# Tuning a minibinder against a DUF4404 protein

A lone phenylalanine supplies the only aromatic ring at this site, a helical surface otherwise made of aliphatic, small polar and charged side chains. The target was a DUF4404 family protein from Chloroflexota, possibly a single domain of it, and the binder was an 87-residue miniprotein.

Target sequence: MNTPEFQTLLEQLRHELESADSIDDKGRELLQALDADIHALLERSEQASLSSTLSRLDAAIVHFEVEHPRLTAALSQLFASLSNAGI

Starting binder: MSEEERRREEERNRRIRRKQAELRARLRREAKRRGIKAVFIPQYEDGEYEIGMIGFPGVSPEEAEELERLREEVNRELAAAVAAEEQ

Modelled complex:
């Protein structure tokens, strides 16, 4: 897993979140949980699961893909990077 | 570009993203029906709309080719929807 690449993607995600208007409470909860999942993966916690993190990423994309295209693009890049790291 | 033109363009792009989300959901259901693990992501680079694919470990070359044919079919449908919005 390339930690500097993931840190760059995480910073991009946080930037898009700060720039986004009108993120609802459900969306914020999804992103907060996703942030915790990714940090656990980077710390190599035994409780971290790539499969569950990818599921949560997919759910976030479903939630944001129509109204938040830039945030969705960041999530999709993160998904691709995490999936490649699992190969 | 006037404010009204920007608003119409945003509404058009939102309709396209709705169609893209519907088509992406169709791909997800079809992969599940066939028992093939794959993830489809929305892509909107430079005004181009496409559905990308990320495969998981354990997907055979034959299964990957099958999913690619489905993705190409759906992306042709998406391209037609985009063209219809531009008329």

Every structure and every effect on binding described here came from computation, not experiment. Each variant was built on the best design so far, called the baseline, and compared with it.

## The first helix and the sheet

The first variant combined R28K and Y44M. In the binder's first helix, Arg28 formed a salt bridge with target Asp58; on its first strand, Tyr44 lay against target Pro69 and Thr72 and hydrogen-bonded to the Glu65 backbone. The predicted effect on binding was positive, and this became the baseline. Lys28 kept the bridge, while Met44 kept the packing without the hydrogen bond. Binder Pro42 gained a backbone hydrogen bond to target Ser76, and binder Ile54 traded target Phe79 for Ser83. The sheet may have settled more comfortably, though neither mutation could be credited alone.

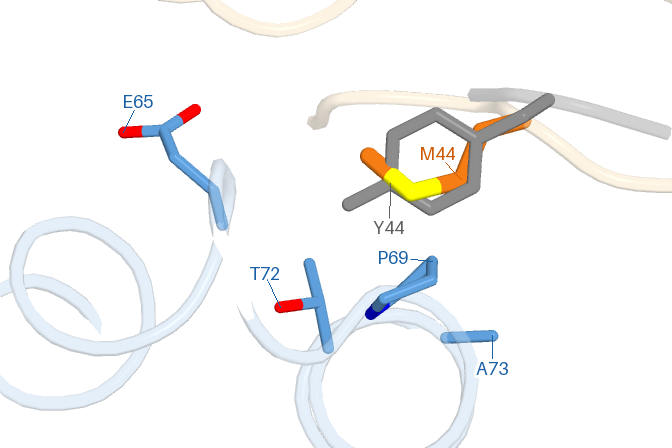
Y44M, with the old side chain in gray, the new one in orange, and target Glu65, Pro69, Thr72 and Ala73 in blue. In every panel, a dashed line is a polar contact in that particular model; some don't hold up in repeat predictions, and the text doesn't count them.

Next came G55V, on the second strand, and A80E, in the second helix, where neither original residue had a steady target contact. Predicted binding improved, and both were carried forward. The new side chains made no steady contact either, so the interface did not explain the gain.

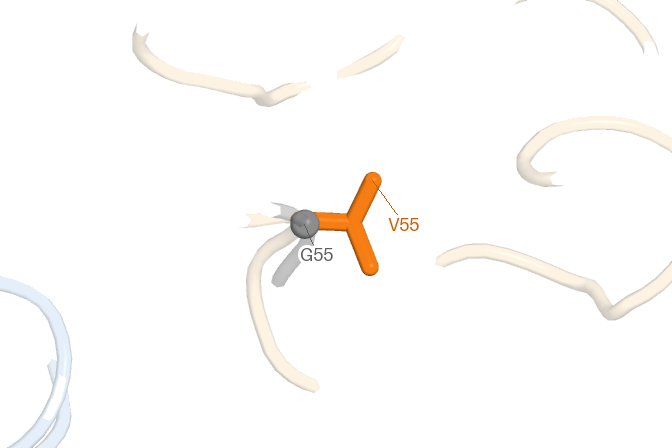
G55V, with no target residue near enough to draw.

K28H and P42R replaced the lysine paired with target Asp58 and the proline that rested on target Ile61 and bonded to Ser76. In silico, affinity fell far below the baseline, and no reliable pose emerged. Histidine is shorter than lysine and usually uncharged, and arginine is much bulkier than proline, so either could have been responsible.

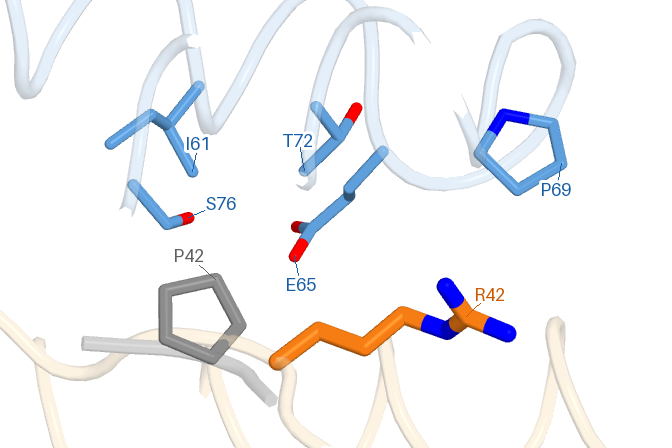
P42R beside target Ile61, Glu65, Pro69, Thr72 and Ser76.

R17Y and A21G altered the first helix. Arg17 had touched target Val66 and Pro69 and hydrogen-bonded to the Val66 backbone, while Ala21 sat against Glu65. The substitutions were predicted to be roughly neutral and were not kept. Tyr17 preserved the packing, and Gly21 only grazed Glu65. Binder Arg14 and Arg24 lost their bridges to target Glu67 and Glu65, respectively, and Pro42 exchanged its Ser76 hydrogen bond for packing. These polar contacts appeared dispensable.

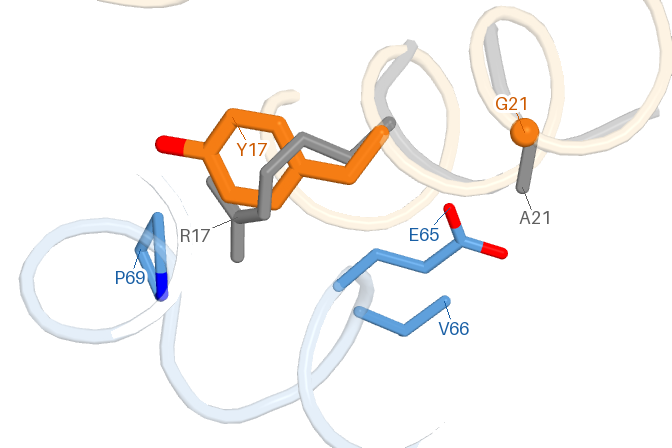
R17Y and A21G near target Glu65, Val66 and Pro69.

R14W and P42N changed an arginine that touched target Val66 and bridged to Glu67, along with the proline on target Ile61 and Ser76. The computed verdict was much worse, with no dependable placement of the binder. Pro42 was common to two such setbacks, hinting that its compact ring mattered, although tryptophan's bulk might have contributed.

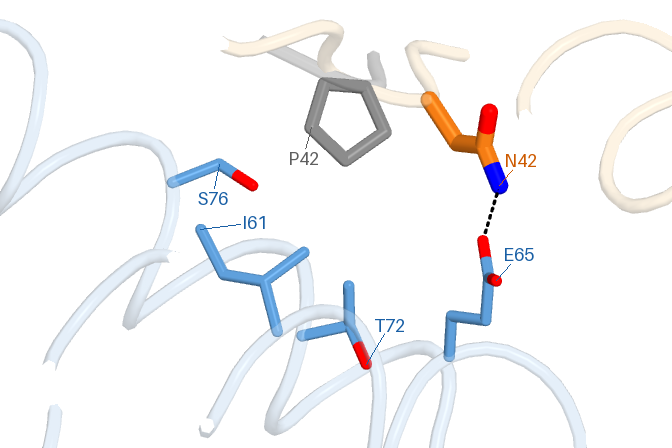
P42N beside target Ile61, Glu65, Thr72 and Ser76.

## Along the first strand

I41V and E45V were tried together. Binder Ile41 contacted target Ser76, Phe79 and Ala80, and binder Glu45 hydrogen-bonded to Gln77. Given these mutations, the variant was expected to roughly equal the baseline, which stayed in place. Val41 no longer reached Ala80, Val45 made no steady contact, and binder Met44 came away from target Pro69 and Thr72. This edge of the interface seemed forgiving.

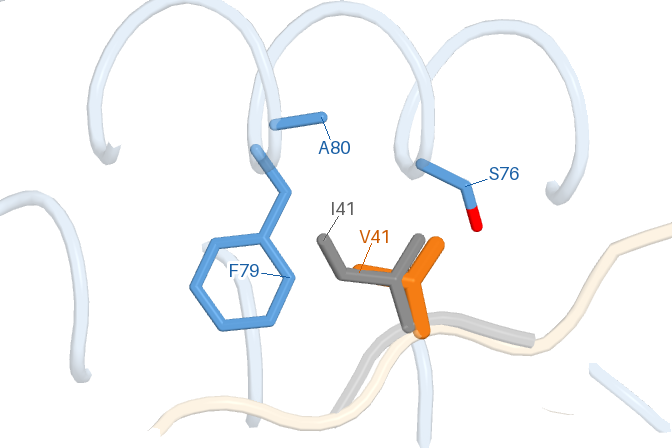
I41V facing target Ser76, Phe79 and Ala80.

V39I lengthened a binder side chain that leaned on target Phe79. Its predicted effect on binding was neutral, and valine stayed. Ile39 retained Phe79 and also reached Ser83, but one extra carbon against a small polar residue probably offered little.

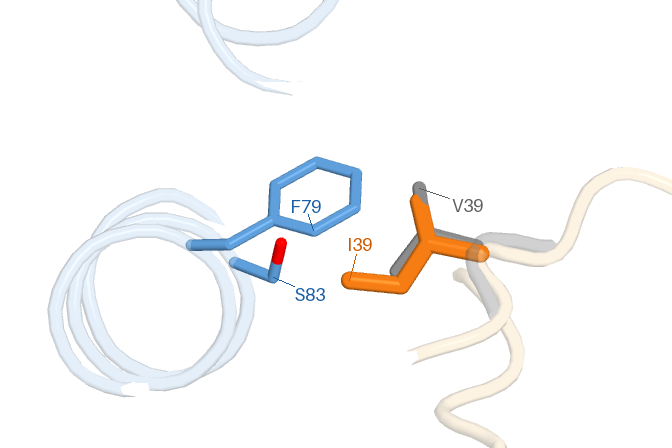
V39I next to target Phe79 and Ser83.

P42R returned alongside E45Q, altering the binder residues that contacted target Ile61 and Ser76, and Gln77, respectively. Modelled binding dropped sharply, and the complex could not be placed with confidence. Because position 45 had already tolerated valine, losing Pro42 was the likelier cause. A long, charged side chain may fit poorly against nonpolar Ile61.

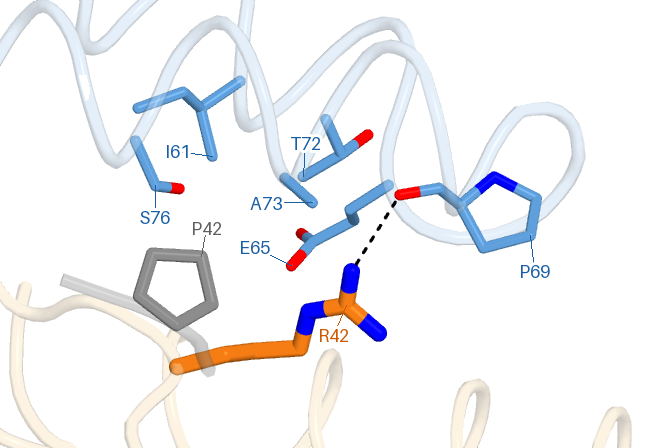
P42R among target Ile61, Glu65, Pro69, Thr72, Ala73 and Ser76.

A21P and F40N replaced the helix alanine on target Glu65 and a strand phenylalanine that only brushed target Phe79. In silico, affinity declined steeply, leaving no trustworthy pose. Proline within a helix disrupts backbone hydrogen bonding, and Phe40 may have supported the binder's own core, so the damage could have been to the fold.

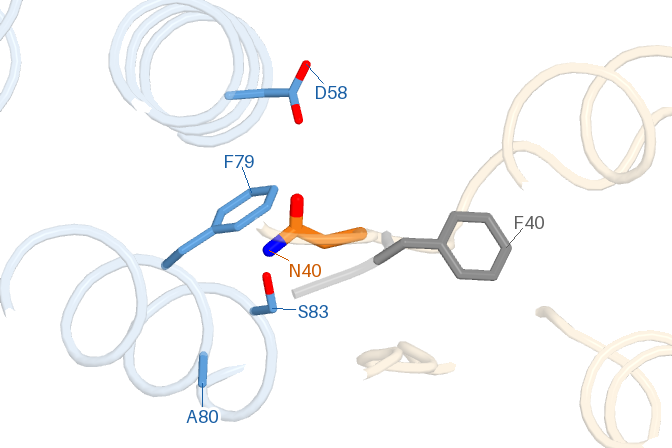
F40N, laid onto the earlier design's pose, with target Asp58, Phe79, Ala80 and Ser83.

## Opposite the acidic patch

R24L and K28Y exchanged two basic binder residues: Arg24 bridged to target Asp58 and Glu65, and Lys28 to Asp58. The substitutions greatly reduced predicted affinity, and no convincing complex formed. Both carboxylates would have lost these positive partners, a likely penalty if the binder still covered them.

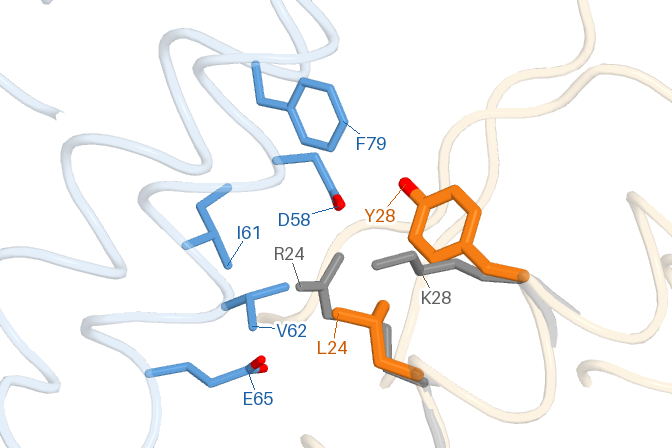
R24L and K28Y, laid onto the earlier design's pose, with target Asp58, Ile61, Val62, Glu65 and Phe79.

R18K and K28F paired a change at an arginine that skimmed target Val66 and Glu67 with another at the lysine bridging Asp58. The computed call was worse. Lys18 settled against Val66, but Phe28 scarcely met Asp58, and binder Phe56 lost target Ile87. Since R18K conserved charge, the missing bridge was the more plausible explanation.

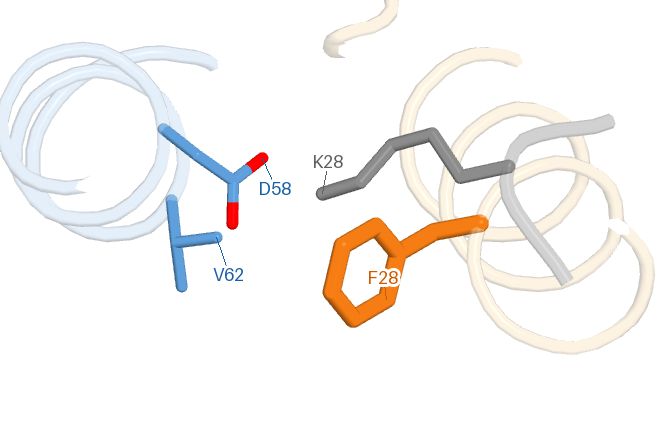
K28F beside target Asp58 and Val62.

K28L and I41A altered the same lysine and the isoleucine lying across target Ser76, Phe79 and Ala80. The variant was expected to fall far short of the baseline. Leu28 hardly touched Asp58, and Ala41 kept only Ser76 and Phe79. Binder Ile54 moved from target Ala80 to Phe79, and Phe56 again lost Ile87. Lost charge pairing and thinner packing may have compounded each other.

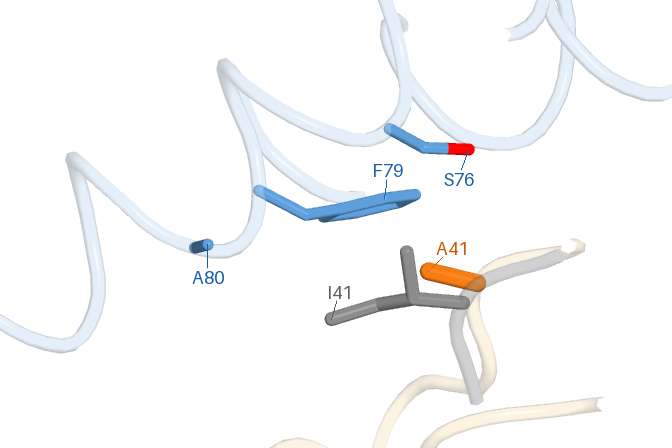
I41A facing target Ser76, Phe79 and Ala80.

## The helix face and the flanking loop

R14F alone replaced the binder arginine that touched target Val66 and bridged to Glu67. The predicted effect was neutral, and the baseline stood. Phe14 kept Val66 without the bridge, suggesting that this peripheral charge pair added little. Its tolerance of an aromatic ring also pointed toward P42N as the culprit in the earlier pairing with R14W.

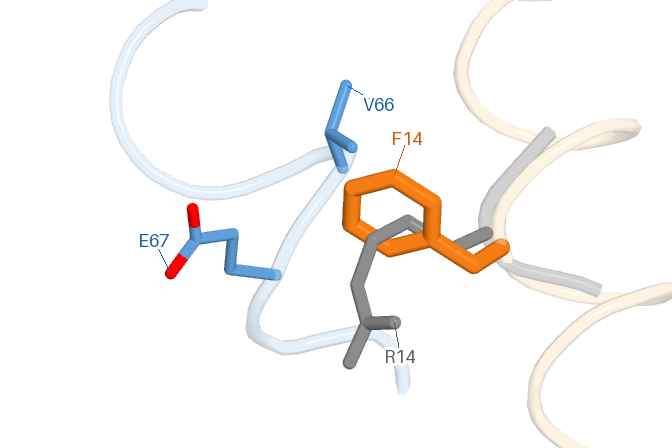
R14F near target Val66 and Glu67.

A21M and F56I changed the alanine against target Glu65 and a loop phenylalanine that contacted target Leu54 and Ile87. Predicted binding was greatly reduced. Met21 still touched Glu65, whereas Ile56 had no steady target contact. Losing the ring's reach was a plausible cause, though crowding by methionine could not be excluded.

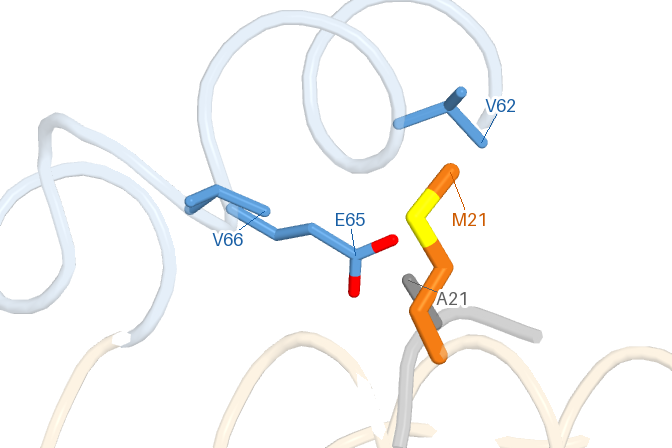
A21M beside target Val62, Glu65 and Val66.

R17I replaced the binder arginine that lay on target Val66 and Pro69 and bonded to the Val66 backbone. In silico, affinity improved, making this the new baseline. Ile17 touched only Pro69, and the pose shifted. Binder Val39 now met target Leu54 and Leu57, and Arg24 gained Ile61. Binder Val39 and Ile41 both left target Phe79, and Arg14 lost its bridge. Tyrosine here, paired with A21G, had brought no gain, so isoleucine's compact shape may have allowed better seating on the aliphatic surface.

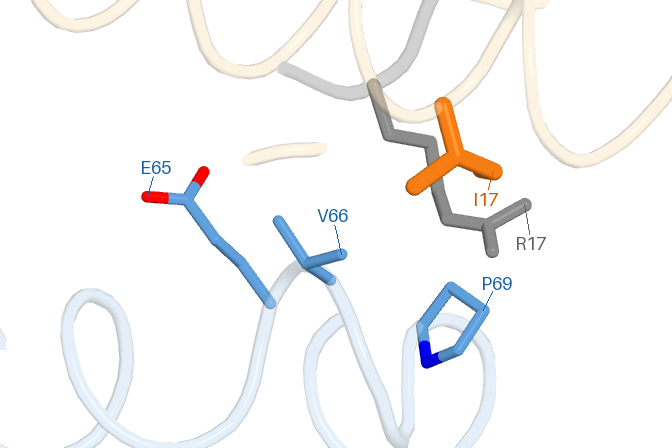
R17I near target Glu65, Val66 and Pro69.

K28Y was then tested by itself, at the binder lysine paired with target Asp58. The substitution was predicted to reduce affinity drastically, and no credible pose remained. This isolated position 28: every variant lacking lysine or arginine there had fared worse, consistent with Asp58 needing a positive partner.

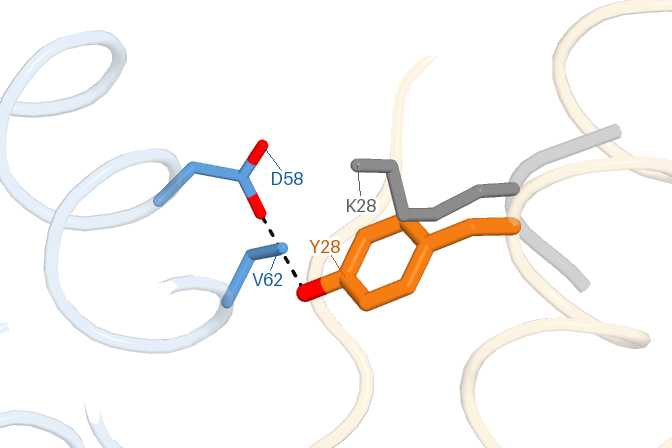
K28Y beside target Asp58 and Val62.

V55A trimmed a second-strand valine that only grazed target Leu54. The computed call was no real difference, and valine was retained. Ala55 grazed Leu54 too, suggesting that this side chain contributed little directly.

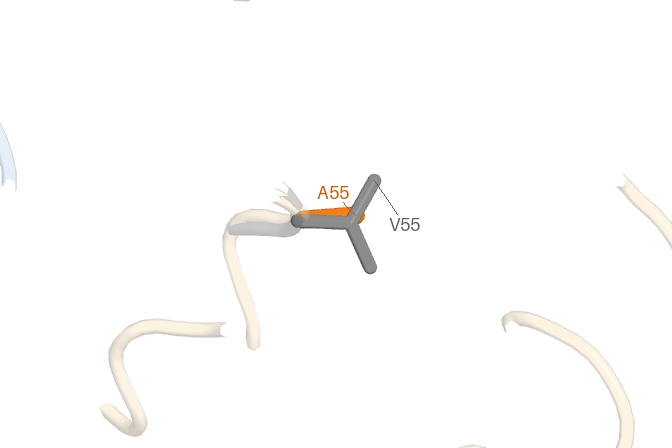
V55A, with no target residue close enough to show.

## The interface as a whole

The best design carried R17I, R28K, Y44M, G55V and A80E. It had a confidently modelled interface and was predicted to bind far better than the starting design.

Final binder: MSEEERRREEERNRRIIRKQAELRARLKREAKRRGIKAVFIPQMEDGEYEIGMIVFPGVSPEEAEELERLREEVNRELAEAVAAEEQ

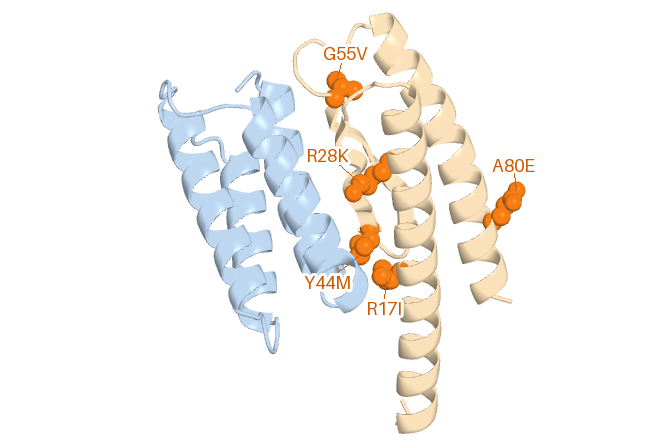
The final complex, with the target pale blue, the binder pale orange and side chains that differ from the start as orange spheres.

The predictions favored positive charge opposite target Asp58, most clearly at binder position 28, where lysine or arginine served. Arg24 also bridged Asp58 and Glu65, though it was never changed alone.

Around that anchor, they favored nonpolar packing. Binder Ile17 and Met44 met target Pro69, Ile41 and Pro42 covered Ile61, and Val39 lay against Leu54 and Leu57. Binder Ile54 reached target Phe79, while Phe56 rested on Ser51 and Leu54. Polar contacts from binder positions 14, 17 and 45 appeared expendable.

The predictions argued most firmly against an uncharged residue at binder position 28. On the evidence of paired mutations, they also discouraged replacing Pro42, stripping the charge from Arg24, shrinking Phe40 or Phe56, cutting Ile41 to alanine, and putting proline or a bulky side chain at position 21.